Q: The target is a protein-tyrosine-phosphatase from Gammaproteobacteria, possibly one domain of it, and the binder is a nanobody of 112 residues. How does the starting design sit on it?
Target sequence: MFNNILVVCIGNICRSPIGEEILKQALPAKNVTSAGLGALVDKPADENSVTVSANNNLDLTNHVARQITTKMIADNDLILVMEKGHIDAITKLAPAARGKTMLYGHWINKEIPDPYKQSLEAFEHVYGLIDKSAKEWIKRL
Starting nanobody: EVQLVESGGGLVQAGGSLRLSCVASGIISNFERAAWYRQPPGNERDWVATIFGDDTTYADSVKGRFTVSRDNAKNTLYLQMNSLEPEDTATYYCWDLSGNIWGQGTLVTVSS

The two are predicted to dock like this:
Amino acid sequence: MFNNILVVCIGNICRSPIGEEILKQALPAKNVTSAGLGALVDKPADENSVTVSANNNLDLTNHVARQITTKMIADNDLILVMEKGHIDAITKLAPAARGKTMLYGHWINKEIPDPYKQSLEAFEHVYGLIDKSAKEWIKRL
Amino acid sequence: EVQLVESGGGLVQAGGSLRLSCVASGIISNFERAAWYRQPPGNERDWVATIFGDDTTYADSVKGRFTVSRDNAKNTLYLQMNSLEPEDTATYYCWDLSGNIWGQGTLVTVSS
């Protein structure tokens, strides 16, 4: 049902690269990508995201941040965002996308907090939430 | 309780310049992560520029012509728009990305 999946956070450097890569590895038949609502375009993933992911055998070193576009929203069957406010943001950009926009943490009933400028421990916590959330999505996708 | 108010829009001839301002009430955000979007008449909102820490990024259509900046002392985000074209006609919105707060918009009309 859902073949094209877009994972969205603010900068496309901290949270969505992790969420993208976990789903991509687990679901190789799906087309999983990521973007940011206000992206650090062309920058790599945050150093702490790279570190925490590497410690969990997930390689983010090839990530390049992208700015979300209305075409990206239209081209994807499912849009997974980190926070409830991001659903509202997607709706303002593309009102038709509201029905395909859900929290990444939907199945565990949690938002995924922004670890930007926080400690490695905060990034480890966020990784755990993303991983737990992704495991639930994998069962359903 | 933070509100964002854009100003500086108006009618300008092609080739002209405008500077948009976005003033935040309150002290929750210093525009550490903020963006400008625009909505051309009859169209969806398009990304224009982002300021994220010390980094700035721009949509290809405005790169080299527009500059985003902030003044933390005045709690203000700016968009300097040079070499304006009729295709830049839109309502411009500032967005505090950290607080997920949008301004009400300011209209820019570029005539040929």

A: The poses and binding outcomes discussed here all come from computer prediction, not from experiment. Numbering simply runs along each chain. In the modelled complex, all three CDRs and part of the framework touch the target. In CDR1, E32 pairs with the target's K117, and R33 with its D114. In CDR2, T50, F52, D55 and T57 lie along the target loop from G38 to K43, with F52 also reaching Y116. In CDR3, W95 and L97 cover L37, while N100 hydrogen-bonds to the backbone of G85. Framework residue Y37 hydrogen-bonds to Q67 and to the backbone of L37.

Q: Take CDR2 first, with T to F at position 50. What changes?

A: T50 is a small side chain resting against the target's G38. The predicted effect of the mutation is strongly negative, and the starting design remains the incumbent. F50 has no reliably modelled position, so its contacts can't be read. A likely reason is size: a large aromatic ring may not fit where a small threonine does.

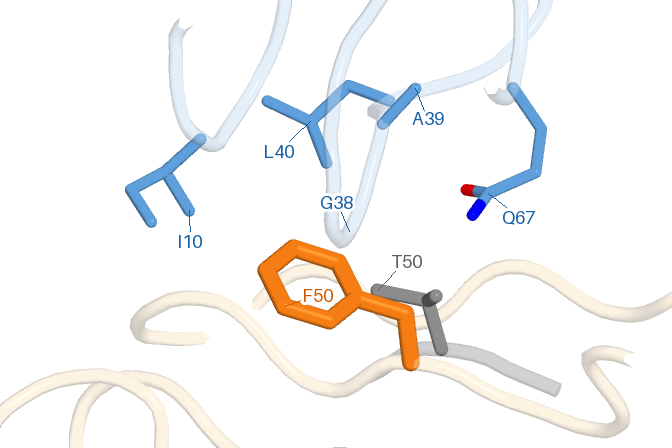
T to F at position 50, with the old side chain in gray, the new one in orange and target residues including G38, A39 and L40 in blue. Throughout, dashed lines are the polar contacts of just the one model drawn; the text follows the consensus of the predictions, so the two can differ.

Q: Next is R to K at position 33, in CDR1. What does the arginine do, and what does lysine do instead?

A: R33 forms a salt bridge with the target's D114 and lies against Y116. With lysine there, predicted affinity rises, and this variant becomes the incumbent. K33 keeps both contacts and adds one with I10. F52 shifts its contacts too, gaining I10 and losing I13. The mutation preserves the positive charge that D114 calls for, and the added contact with I10 may account for the gain.

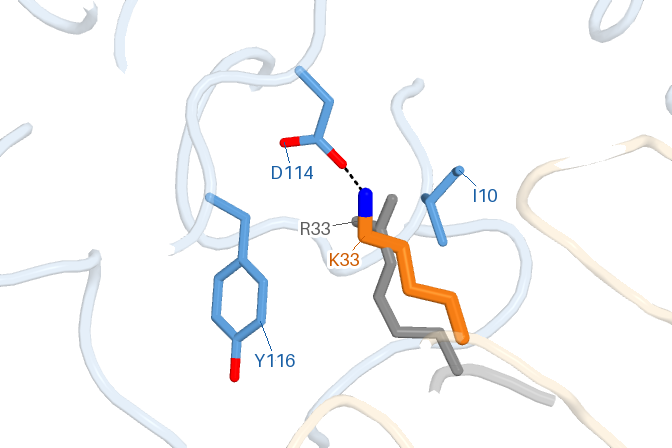
R to K at position 33, shown with target residues I10, D114 and Y116.

Q: With K33 in place, consider D to I at position 55, in CDR2.

A: D55 touches the target's L40, and in the starting design it also pairs with K43. The mutation is predicted to be severely damaging, so the incumbent stays. The model does not place I55 with confidence, which leaves no contacts to compare. The probable cost is the lost negative charge beside a lysine, which an isoleucine cannot replace.

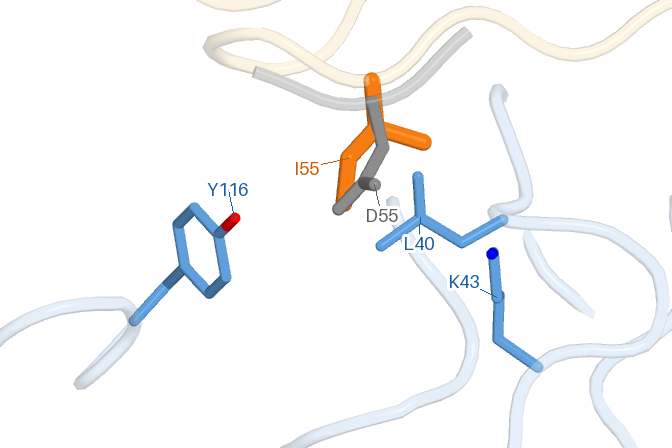
D to I at position 55, shown with target residues L40, K43 and Y116.

Q: In CDR3, what about N to Y at position 100?

A: N100 is a compact polar residue that touches G85 and hydrogen-bonds to its backbone. The tyrosine variant is predicted to weaken binding, and it is set aside. Y100 reaches further, hydrogen-bonding to the target's E83 and touching G85 and H86, but the bond to the G85 backbone is gone. K33 also loses its contacts with I10 and Y116. The new contacts apparently don't repay the loss of a small, well-matched polar group.

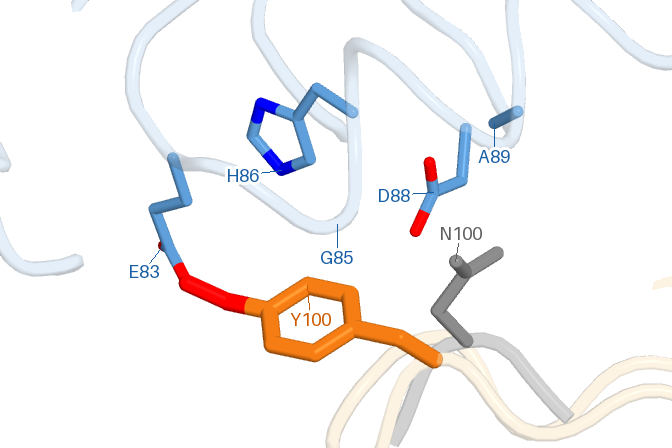
N to Y at position 100, shown with target residues including E83, G85 and H86.

Q: Back in CDR2, G to A at position 53 adds a single methyl group. Does that matter?

A: G53 sits at the edge of the contact, only grazing the target's Y116 and K117. Predicted binding is reduced, and the incumbent is unchanged. A53 makes a fuller contact with Y116, so the loss is not one of missing contact. Perhaps the loop needs glycine's flexibility here, though the contacts themselves don't show it.

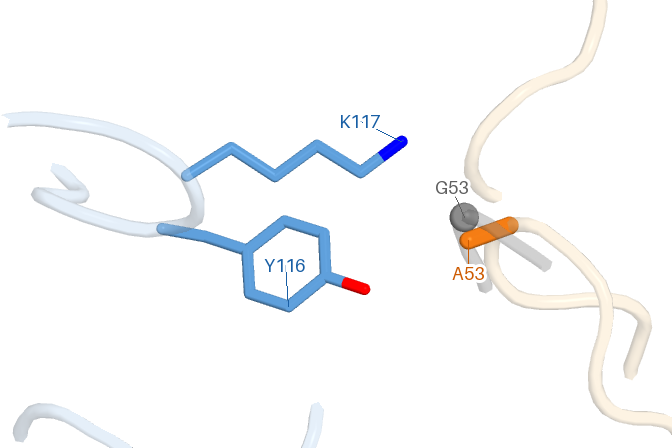
G to A at position 53, shown with target residues Y116 and K117.

Q: Position 55 again, this time D to E, which keeps the acid and lengthens it.

A: In the incumbent, D55 touches L40, with K43 nearby. Predicted binding is essentially unchanged, so the aspartate stays. E55 still touches L40 and forms a salt bridge with K43. Both side chains carry the same negative charge, which may be why the extra length makes little difference.

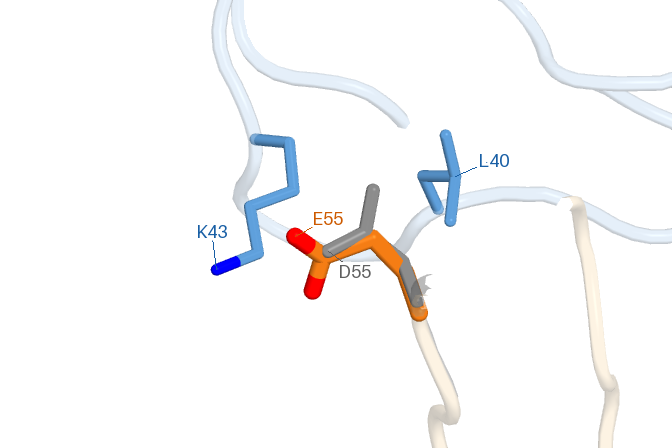
D to E at position 55, shown with target residues L40 and K43.

Q: And L to V at position 97, in CDR3?

A: L97 fills a greasy patch formed by the target's I10 and L37. The shorter side chain is predicted to be damaging, and the variant is not kept. V97 holds on to I10 but no longer touches L37. Contacts elsewhere go as well: K33 leaves I10 and Y116, and D55 leaves L40. Valine is probably too short to cover both hydrophobic residues.

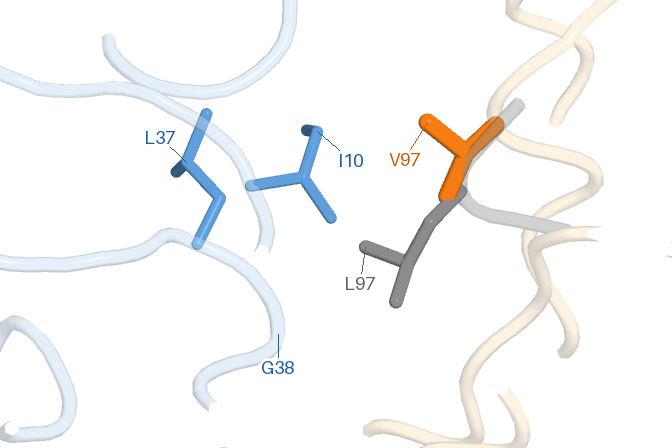
L to V at position 97, shown with target residues I10, L37 and G38.

Q: What does F to D at position 52 do, in the middle of CDR2?

A: F52 is a broad hydrophobic contact, touching the target's I10, G11, L40 and Y116. The predicted effect of aspartate is strongly negative, and F52 stays. D52 has no dependable modelled position. A small charged group is a poor match for the largely hydrophobic surroundings the phenylalanine occupies.

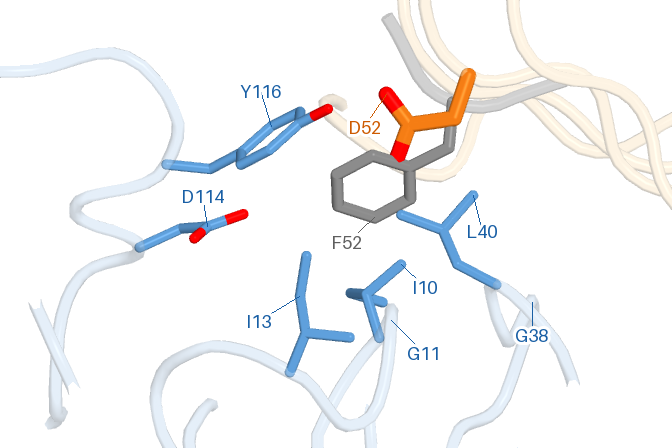
F to D at position 52, shown with target residues including I10, L40 and Y116.

Q: The same phenylalanine can also be exchanged for a smaller hydrophobic residue: F to I at position 52.

A: The starting point is the same broad contact with I10, G11, L40 and Y116. This mutation is predicted to be advantageous, and the variant becomes the incumbent, now carrying K33 and I52. I52 touches fewer residues, keeping only L40 and Y116. E32 gains a contact with Y116, while K33 comes close to the target's R15, a pairing of like charges that should not help. The side chain stays hydrophobic, which suits the site, but the contacts don't explain why it surpasses phenylalanine.

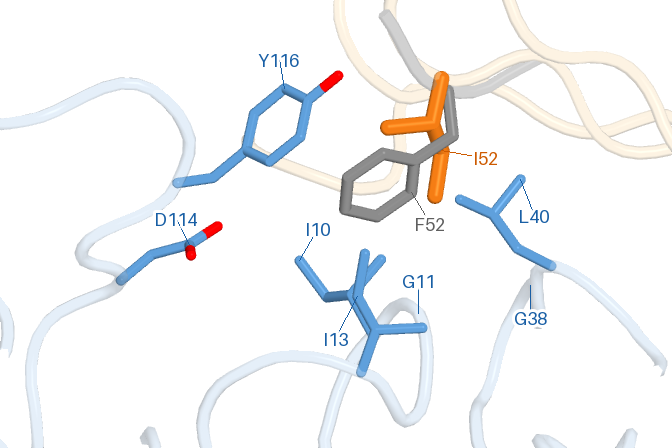
F to I at position 52, shown with target residues including I10, L40 and Y116.

Q: Does the new residue at position 52 alter the verdict on L to V at position 97?

A: L97 now touches I10, L37 and G38. Even in this setting, the valine variant is predicted to weaken binding, and L97 is retained. V97 again keeps only I10. D55 gains a hydrogen bond to Y116 and W95 a contact with I10, but E32 loses Y116, and K33 loses both I10 and Y116. The same inference holds: valine seems too short to span this patch.

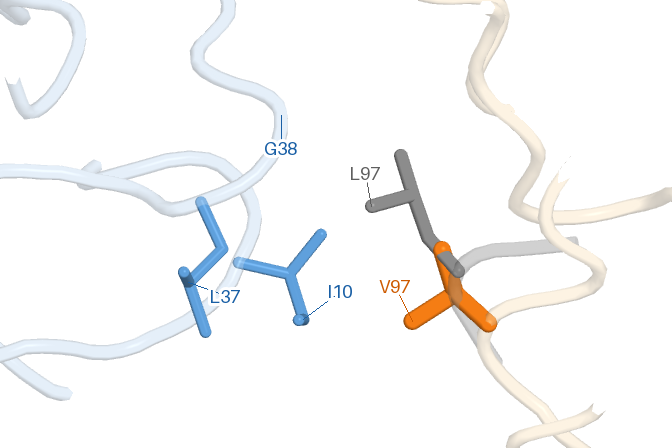
L to V at position 97 in the variant carrying I52, shown with target residues I10, L37 and G38.

Q: How about N to R at position 100, which brings a long, charged side chain?

A: N100 still has its hydrogen bond to the backbone of G85. With arginine, predicted affinity falls sharply, and the incumbent holds. R100 forms a salt bridge with E83 and touches G85, yet the backbone hydrogen bond is lost, as is L97's contact with L37. As with tyrosine, a larger side chain finds a partner in E83 but seems not to make up for the asparagine's compact fit.

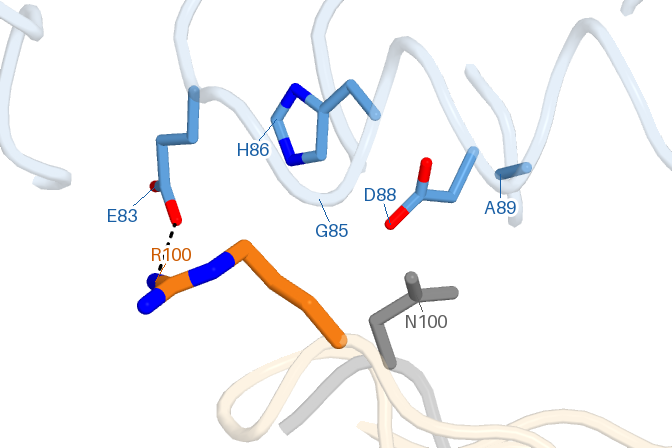
N to R at position 100, shown with target residues including E83, G85 and H86.

Q: Now I to L at position 52, an isomer of the same size.

A: I52 touches L40 and Y116. The leucine variant is predicted to bind far more weakly, so I52 remains. L52 touches the same two residues, and its backbone even gains a hydrogen bond to Y116. Elsewhere, E32 loses Y116 and K33 loses I10. Those losses may contribute, but the direct contacts don't explain so large a drop.

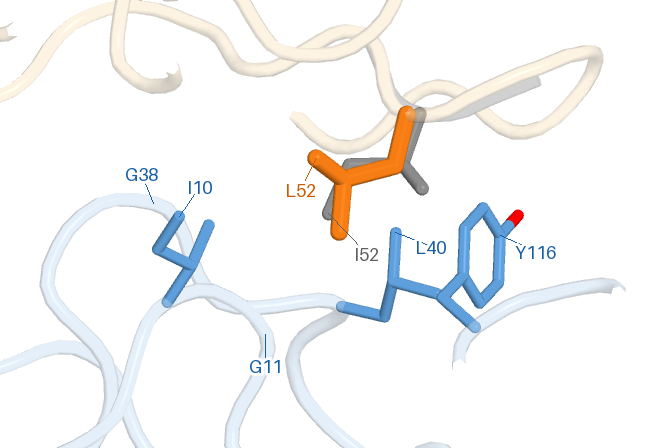
I to L at position 52, shown with target residues including I10, L40 and Y116.

Q: And I to V at position 52, which keeps the branched shape but is one carbon shorter?

A: The old contacts are again L40 and Y116. Here too the mutation is predicted to be severely damaging, and the incumbent stands. V52 keeps both contacts, while E32 loses its contact with Y116. Valine fills a little less space, but the contact pattern leaves the scale of the fall unexplained.

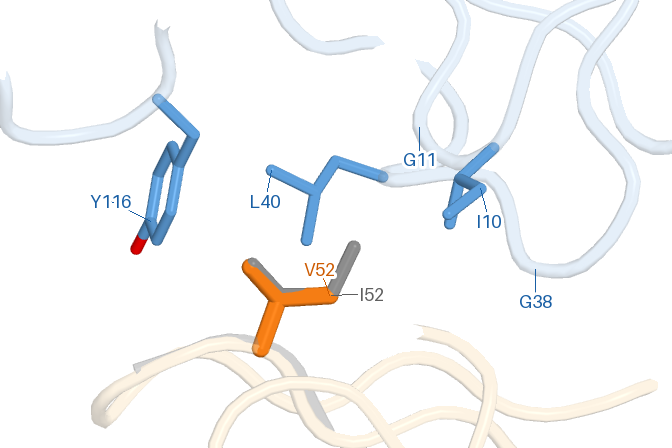
I to V at position 52, shown with target residues including I10, L40 and Y116.

Q: At the end of CDR2, what follows from T to L at position 57?

A: T57 hydrogen-bonds to the backbone of the target's A39 and touches L40 and V41. The predicted effect of leucine is strongly negative, and T57 is kept. L57 cannot be placed with confidence. Its extra bulk may be more than this spot can take.

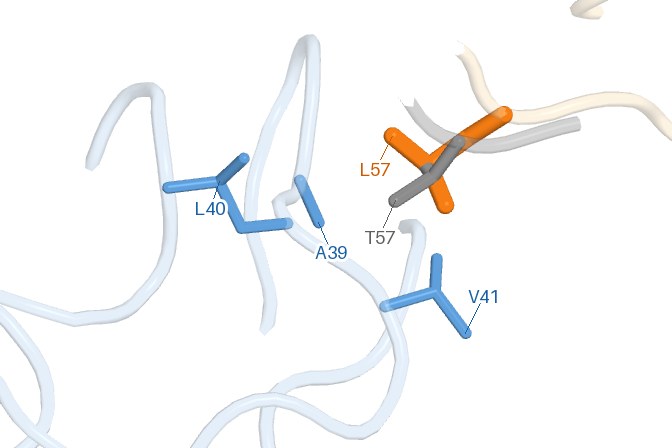
T to L at position 57, shown with target residues A39, L40 and V41.

Q: What if the same threonine is trimmed instead, T to A at position 57?

A: That removes the group behind the hydrogen bond to A39. Even so, the mutation is predicted to strengthen binding, and the variant becomes the incumbent, with K33, I52 and A57. A57 still touches L40 and V41. A smaller side chain may simply fit better here, enough to outweigh the lost hydrogen bond.

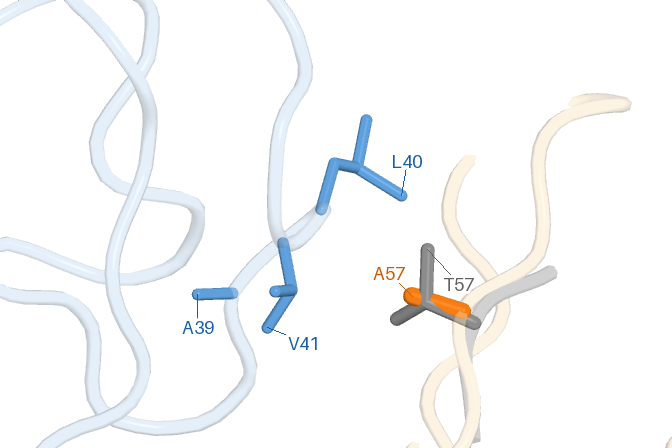
T to A at position 57, shown with target residues A39, L40 and V41.

Q: And A to I at position 57, which puts hydrophobic bulk on that alanine?

A: A57 rests on L40 and V41. Predicted binding is greatly reduced, and the alanine stays. I57 touches the same two residues, but E32 loses its contact with Y116. Bulk again looks like the problem, as with leucine at this position.

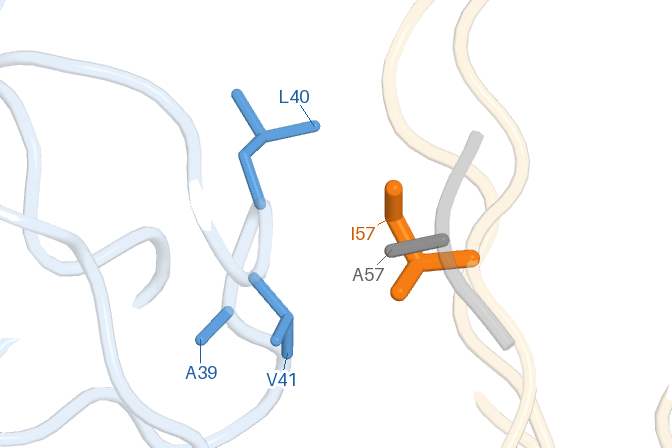
A to I at position 57, shown with target residues A39, L40 and V41.

Q: Which design stands at the end, and how does it compare with the start?

A: The best design carries three mutations: R to K at position 33, F to I at position 52 and T to A at position 57. Each is predicted to help when added on its own to the incumbent of the time, and together they give a design predicted to bind far better than the start.
Final nanobody: EVQLVESGGGLVQAGGSLRLSCVASGIISNFEKAAWYRQPPGNERDWVATIIGDDTAYADSVKGRFTVSRDNAKNTLYLQMNSLEPEDTATYYCWDLSGNIWGQGTLVTVSS

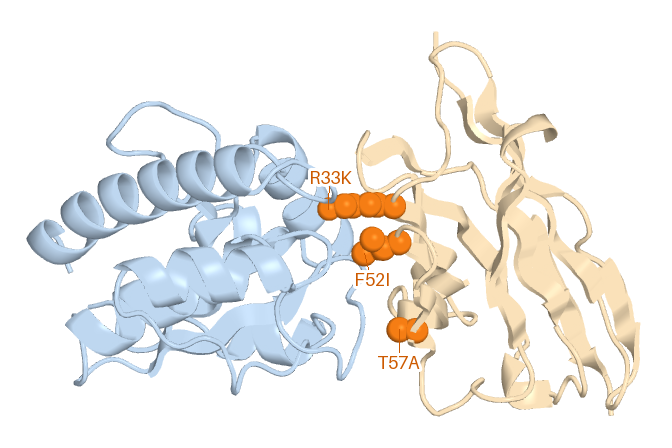
The whole final complex, with the target in pale blue, the nanobody in pale orange and the side chains that differ from the start as orange spheres.

Q: So what does this target want from a binder?

A: The predictions favor matching each patch closely over adding reach. At position 33, a positive charge faces D114, and lysine is preferred to arginine. At position 55, an acid suits the surroundings of L40 and K43; aspartate and glutamate are about equal, while isoleucine is strongly disfavored. Position 52 wants a hydrophobic side chain against L40 and Y116, and isoleucine in particular: aspartate fails badly against phenylalanine, as do leucine and valine against isoleucine, for reasons the contacts leave open.

Small residues are favored where CDR2 runs along the loop from G38 to V41. That means threonine rather than phenylalanine at position 50, and alanine rather than threonine, leucine or isoleucine at position 57. Glycine is preferred to alanine at position 53. In CDR3, position 97 calls for leucine's length across I10 and L37, and position 100 for a compact asparagine at the G85 backbone, not a larger side chain reaching for E83. E32, Y37 and W95 also make modelled contacts, but no mutation tests them, so their importance remains an assumption.

The main things to avoid are bulk at positions 50 and 57, loss of the acid at position 55, and trust in contact counts alone: several variants keep or gain contacts and are still predicted to bind less well.